# Side-chain replacements in a minibinder for an actinomycete acyl carrier protein

The target is an acyl carrier protein from Actinomycetes, possibly one domain of a larger chain. Its binding site is mostly helical, with hydrophobic side chains bordered by several acidic ones.

Target sequence: MSDDVKSEVVRMLIDVVGEDFLLDVEIGPGTTFGDDLGLESIEFVALVDRLRARYGDRVDFPAFIAGLDLDQLMNLTVGDVVDHIAAQEQAHA

Starting minibinder, 86 residues: PRLRKEERRALREARGITFEDQIAIVERELGHSEYGRELFRQVRGLSREDFEDFHDQMIELVERGASNESIELLALIFLLEVRYRQ

Backbone model:
Amino acid sequence: MSDDVKSEVVRMLIDVVGEDFLLDVEIGPGTTFGDDLGLESIEFVALVDRLRARYGDRVDFPAFIAGLDLDQLMNLTVGDVVDHIAAQEQAHA
Amino acid sequence: PRLRKEERRALREARGITFEDQIAIVERELGHSEYGRELFRQVRGLSREDFEDFHDQMIELVERGASNESIELLALIFLLEVRYRQ
């Protein structure tokens, strides 16, 4: 997992859910957005919007989300998002 | 979390927004594209409680100045999450 990309994604998460929410939560590559972080749909969208602003020239996040089946979306982890971004950065480099 | 859902419900009730109002508002906000209109048809098929929850989240997103694309993404993600619980 790319440390630079992870750091930015974690910062975006803090912006979306607030620092107080993360006081008792440790974020790792296996942390799920659903069960572990408890993101509501609106918070997920807010995160996607921030990701699009930062990485949208390299990654089509609406297409990425639309390509997931139900289980994949519900089990989506922080590591999955970071790895997807990192893979696309390598392809464009 | 559950408390954010209840806070949004309380705000809607305080504003006097009826279920008929919610239907009209959601249809308008999703009605800017054929994809959005298809999402509306799916959202309209949800239980009343789930529709109200979607409406309340959508309004917050609209009030933040979200694009039509973001509103459509909200509907997609919400529909998937509801189906996961079933």

All structures and effects described here come from structure prediction, and none rests on a binding experiment. Each candidate is made from, and compared with, the best design so far, called the parent.

In the starting design, binder helix 5 supplies most of the interface. Its L73, L74 and I77 cover a patch formed by target S41, I42, F44, V45, V48 and I65, while its L80, E81 and Y84 reach target L70, L73 and M74. Binder helix 4 rests on target I42 through Q57, E60 and L61. Salt bridges join binder R8 to target E40 and binder E69 to target R52. Both chains have a leucine numbered 73.

## The central face of helix 5

Candidate 1 carries E69W and L73P, both in helix 5, and predicted affinity falls sharply. In the parent, binder E69 pairs with target R52, and binder L73 lies against target V45, V48 and I65. The candidate cannot be placed reliably on the target, so its new contacts are unknown. Proline probably disturbs the helix, and tryptophan cannot form the salt bridge, but the two effects are not separable. The starting design remains the parent.

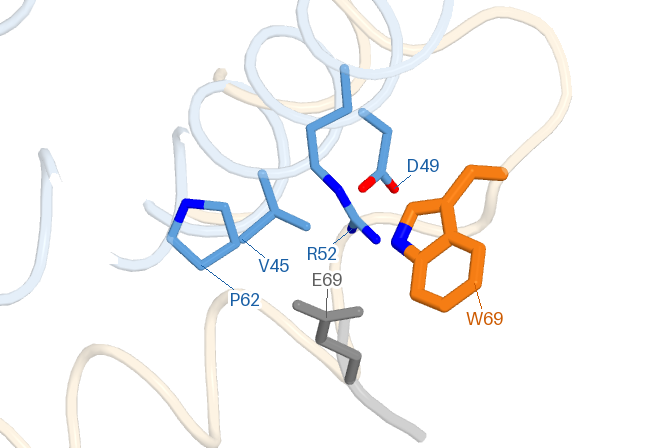
E69W, overlaid on the parent's pose near target V45, D49, R52 and P62, with the old side chain in gray, the new one in orange and target residues in blue. Only one of the repeated predictions is pictured each time, with dashes for its possible hydrogen bonds; only those that persist from model to model count as bonds in the text.

Candidate 2 combines L76F and I77V in the same helix. Computed binding goes up. Binder L76 contacts target A66, whereas the phenylalanine lies against the larger hydrophobic side chain of target I65. At binder position 77, valine keeps the contacts with target S41 and F44 and exchanges target I65 for target L73. A larger residue beside a smaller one may fit this surface more closely, although neither can be credited alone. Both replacements are carried forward.

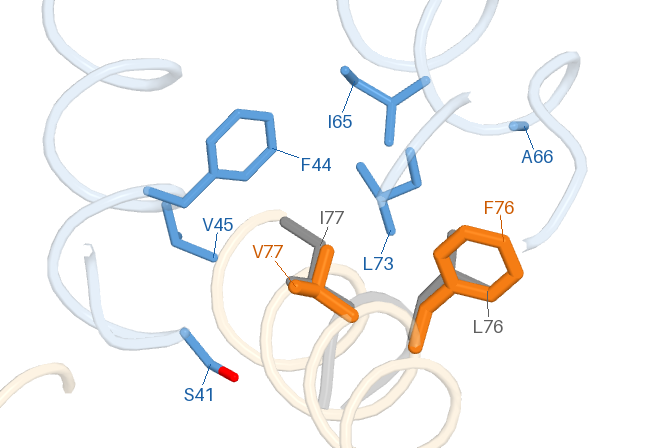
L76F and I77V beside target S41, F44, I65, A66 and L73.

With L61V in helix 4 and L73S in helix 5, candidate 3 has a much lower predicted affinity. The shortened side chain at binder position 61 still reaches target I42 but no longer V45. Serine at position 73 loses target V48 and only grazes V45 and I65. Binder V77 also parts from target L73, while binder E81 gains a hydrogen bond to the backbone of target S41. Both replacements strip hydrophobic cover from target V45, a likely cause of the loss, and neither is kept.

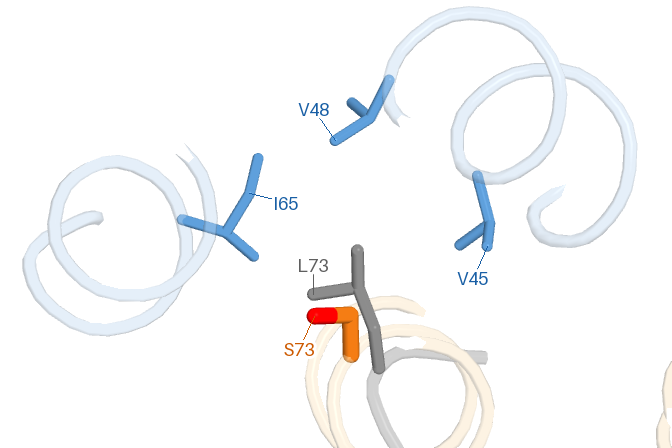
L73S in the binder, facing target V45, V48 and I65.

The single helix 5 replacement L74I, candidate 4, is predicted to diminish binding greatly. Leucine and isoleucine both touch target S41, I42 and V45, so the contacts do not explain the result. Isoleucine branches closer to the backbone, and this position may be sensitive to that difference in shape even when size and hydrophobicity are preserved. The parent retains L74.

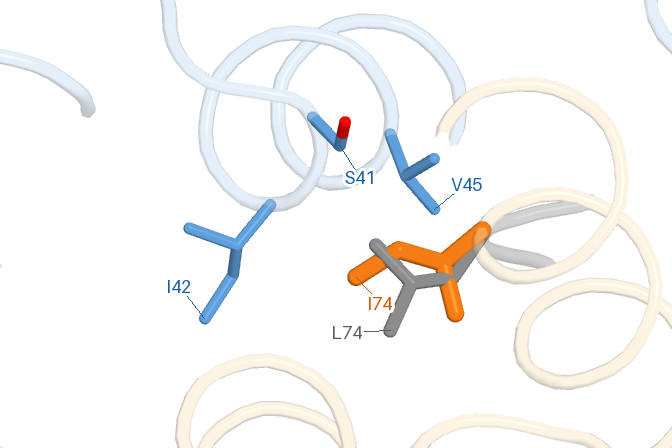
L74I with target S41, I42 and V45.

## Helix 4, the N-terminal loop and the adjoining core

Candidate 5 introduces Q57W in helix 4, and computed binding goes down steeply. The parent's glutamine rests on target I42 and forms a hydrogen bond with its backbone. No dependable arrangement of the complex emerges with tryptophan. Its double ring may be too bulky for the space, though there are no new contacts against which to check this. The replacement is dropped.

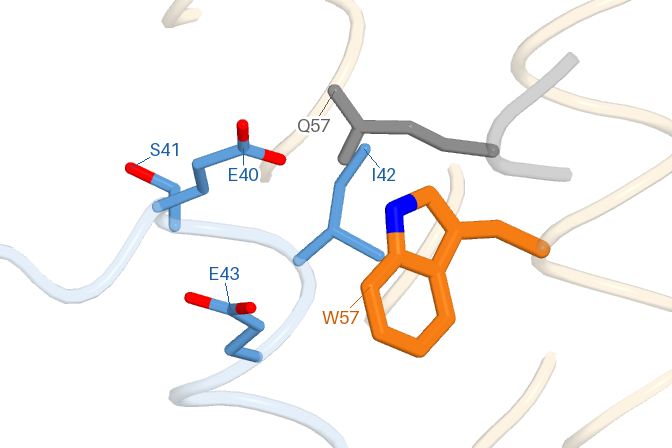
Q57W near target E40, S41, I42 and E43.

Candidate 6 pairs R4Q in the N-terminal loop with L73F in helix 5. Predicted affinity falls. Binder R4 only brushes target E40 and E43, and glutamine makes no lasting contact. Phenylalanine at position 73 meets the same partners as leucine, target V45, V48 and I65, but binder L61 loses target V45 and binder V77 loses target L73. The ring may hold neighbouring side chains away from the surface, and removing a positive charge near two glutamates could also contribute. The parent is unchanged.

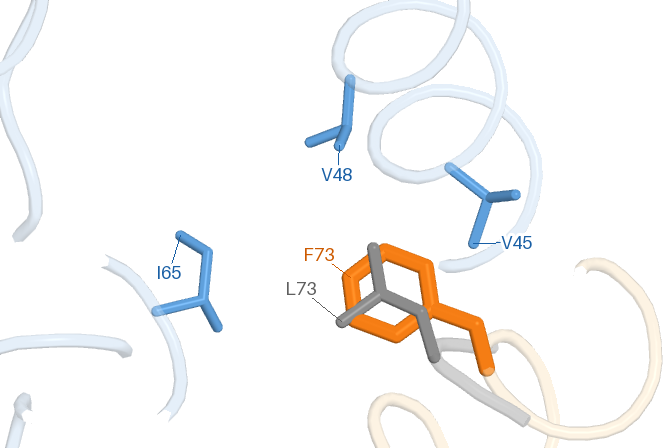
L73F in the binder, opposite target V45, V48 and I65.

In candidate 7, the loop replacement R2L is predicted to boost binding. Arginine lies along target V17, F21 and E43 and forms a salt bridge with E43. Leucine instead sits against target V16, I42 and E43, and its backbone makes a hydrogen bond to the backbone of V16. Binder P1 also settles onto target V17 and G18. The hydrophobic side chain appears to seat the N-terminus well enough to outweigh both the lost salt bridge and a new approach of like charges, binder D53 and target E40. This candidate becomes the parent.

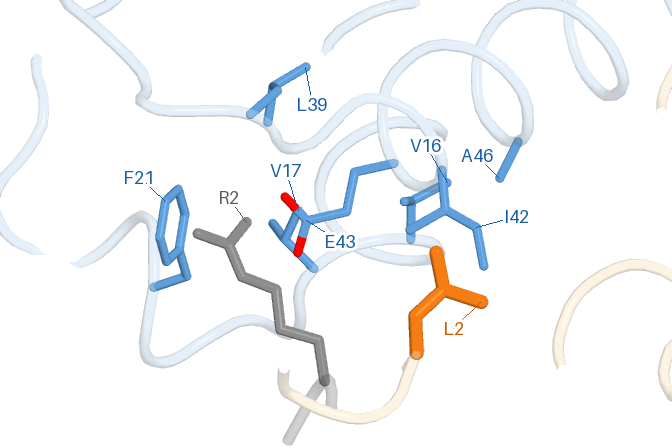
R2L among target V16, V17, F21, I42 and E43.

## The middle and C-terminal end of helix 5

Candidate 8 carries L74F and E81R, and predicted affinity is essentially unchanged. Phenylalanine keeps the leucine's contacts with target S41, I42 and V45. At binder position 81, arginine stays against target M74 but trades the glutamate's hydrogen bond to target S41 for one to the backbone of target L39. Elsewhere, binder L73 loses target V48 and binder V77 loses target L73. The replacements could each be neutral or could offset one another, and neither is adopted.

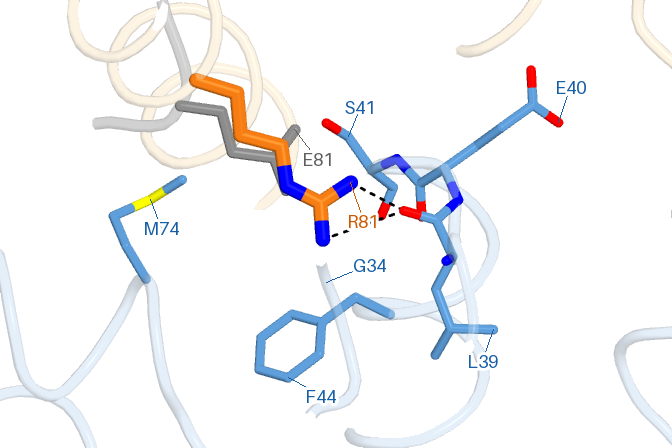
E81R in candidate 8, with target L39, E40, S41, F44 and M74.

Candidate 9 has E81R alone. Computed binding again holds level. The hydrogen bond moves from target S41 to the L39 backbone as before, the contact with target M74 persists, and binder E69 gains a contact with target P62. Reversing the charge at position 81 thus brings no evident benefit, despite the acidic target. Comparison with candidate 8 suggests that L74F is also roughly neutral, perhaps because phenylalanine, like leucine, has no branch at its first side-chain carbon. The parent keeps E81.

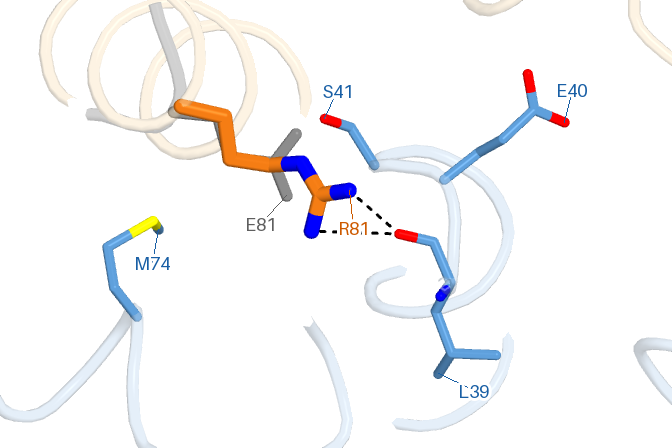
E81R in candidate 9, with target L39, E40, S41 and M74.

For candidate 10, with L2K in the loop and E81K in helix 5, predicted affinity is lower. Binder K81 behaves much like arginine, bonding to the backbone of target L39 and touching M74. Binder K2 has no stable partner, so the leucine's packing and its backbone hydrogen bond to target V16 disappear. Binder P1 leaves target V17 and G18, and binder L61 leaves target V45. Release of the N-terminus is the likelier cause, although neither lysine is examined alone. Both are discarded.

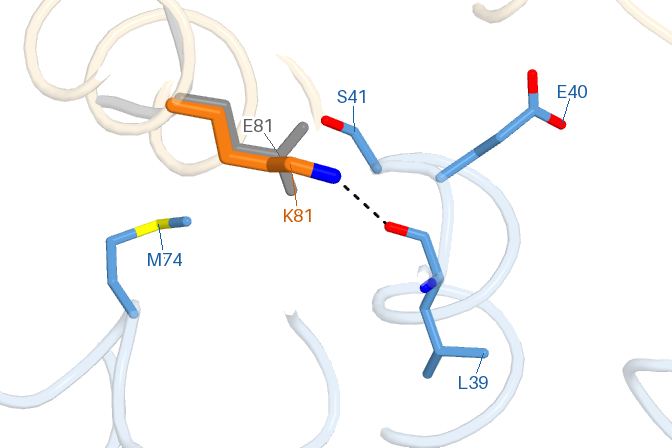
E81K next to target L39, E40, S41 and M74.

Candidate 11 makes the replacement L80R near the end of helix 5, and predicted affinity rises. Arginine contacts target L70 and L73 just as leucine does, and the only other change is that binder V77 loses target L73, so the contacts offer no clear explanation. The arginine's aliphatic stem may preserve the packing while its charge complements the acidic target at a distance, since no salt bridge appears for it. L80R passes into the parent.

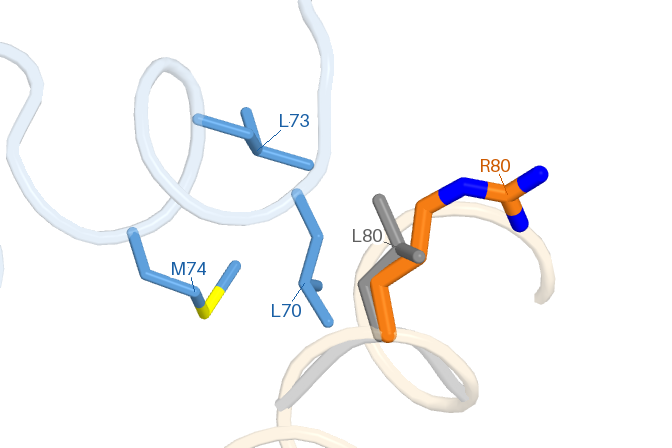
L80R alongside target L70, L73 and M74.

## The surface around target E40, I42 and I65

Candidate 12, Q57F in helix 4, leaves computed binding about where it is. Phenylalanine gives up the hydrogen bond to the backbone of target I42 and lies against both E40 and I42. Binder R8 exchanges its salt bridge with target E40 for packing against target I42, and binder D53 is no longer close to E40. New hydrogen bonds link binder S70 to target R52 and binder E81 to the backbone of target S41. Gains and losses appear to balance, which suggests that a missing glutamine hydrogen bond does not by itself account for the Q57W result. Q57 stays.

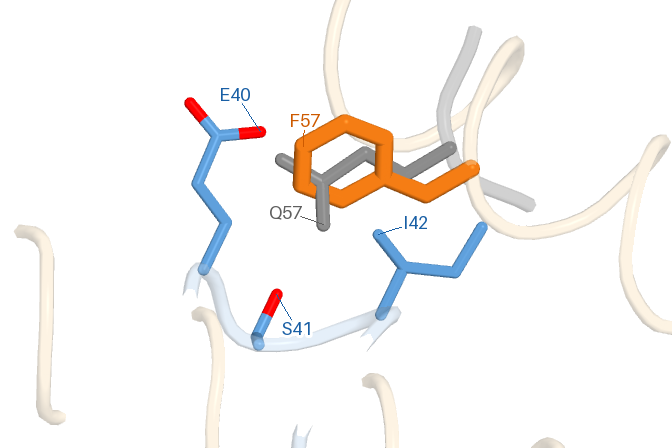
Q57F beside target E40, S41 and I42.

Candidate 13 joins K5S in helix 1 with E81H in helix 5, with no appreciable change in predicted affinity. Binder position 5 makes only glancing contact with target E40, whether it is lysine or serine. In the current parent, E81 touches target M74 without a hydrogen bond to target S41, whereas histidine makes both contacts. Position 81 therefore seems to accept quite different polar side chains. Neither replacement is retained.

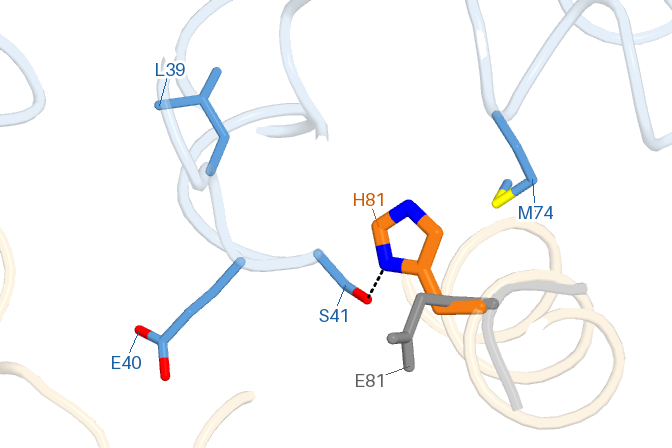
E81H near target L39, E40, S41 and M74.

When Q57M in helix 4 is combined with L74A in helix 5, in candidate 14, computed binding goes down by a wide margin. Methionine touches target S41 and I42 but lacks the glutamine's hydrogen bond. Alanine reaches only target V45, giving up S41 and I42. The binder's N-terminal contacts also shift: L2 loses its packing and backbone bond with target V16, P1 loses target G18, and R4 gains target E40. A cavity left at position 74 is a plausible cause, though a contribution from methionine cannot be excluded. The parent stands.

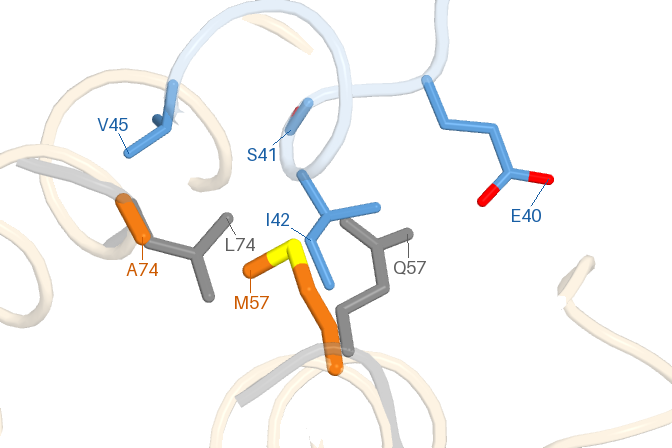
Q57M and L74A with target E40, S41, I42 and V45.

Candidate 15 contains only L74K, and its predicted affinity is far lower. Lysine keeps the leucine's contacts with target I42 and V45 and forms a hydrogen bond to S41. Binder P1 separates from target V17 and G18, and binder R4 loses the salt bridge it makes with target E43 in the parent. The new hydrogen bond probably cannot repay the cost of placing a charge among hydrophobic side chains. Leucine is kept.

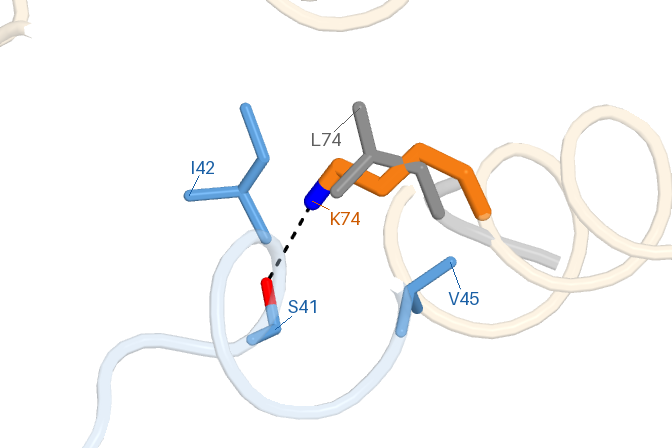
L74K facing target S41, I42 and V45.

Together, R4Y in the loop and F76G in helix 5 are predicted to diminish binding in candidate 16. Neither new residue holds a consistent contact, so the binder loses both the salt bridge to target E43 and the ring's packing against target I65. Glycine may also weaken the helix. Binder E69 gains a contact with target P62, and binder S70 and R80 form hydrogen bonds to target R52 and the I65 backbone, respectively, but these apparently do not compensate. The loss cannot be assigned to one replacement, and both are set aside.

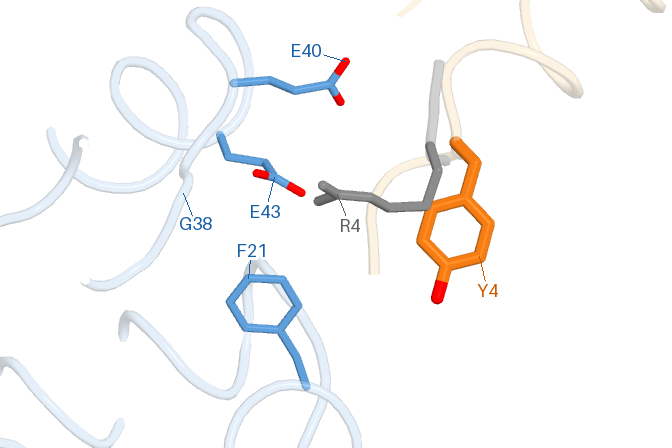
R4Y near target F21, G38, E40 and E43.

## The complete interface

The best design overall is candidate 11, which carries R2L, L76F, I77V and L80R. Its predicted affinity is much higher than that of the starting design, and its interface is modelled with confidence.

Final sequence: PLLRKEERRALREARGITFEDQIAIVERELGHSEYGRELFRQVRGLSREDFEDFHDQMIELVERGASNESIELLAFVFLREVRYRQ

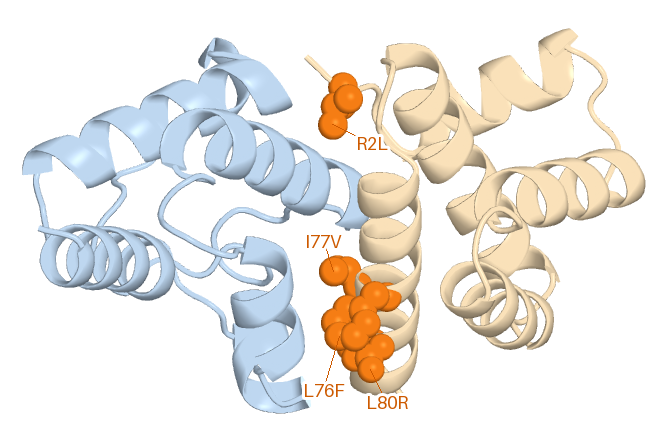
The final complex, with the target in pale blue, the binder in pale orange and the side chains that differ from the start as orange spheres.

The predictions favor a hydrophobic core in which binder L61, L73 and L74 surround target V45 and extend to I42, V48 and I65. Position 74 is particularly selective: leucine suits it and phenylalanine appears tolerated, whereas isoleucine and lysine sharply lower predicted affinity, as does alanine in combination with Q57M. Leucine is also the safest choice at binder position 73, although proline, serine and phenylalanine each appear there only alongside a second replacement. Beside this core, F76 and V77 are favored as a pair, covering target I65, S41 and F44.

Around the core, the predictions favor leucine at binder position 2, holding the N-terminus against target V16 and I42, and arginine at position 80, over target L70 and L73. Binder position 57 accepts glutamine or phenylalanine but not tryptophan, and position 81 accommodates glutamate, arginine or histidine. The best design also has salt bridges from binder R4, R8 and E69 to target E43, E40 and R52, respectively, although their individual value is not established. Despite the target's acidity, positive charge is favored only in particular places, and is best avoided at binder positions 2 and 74, where the predictions prefer hydrophobic packing.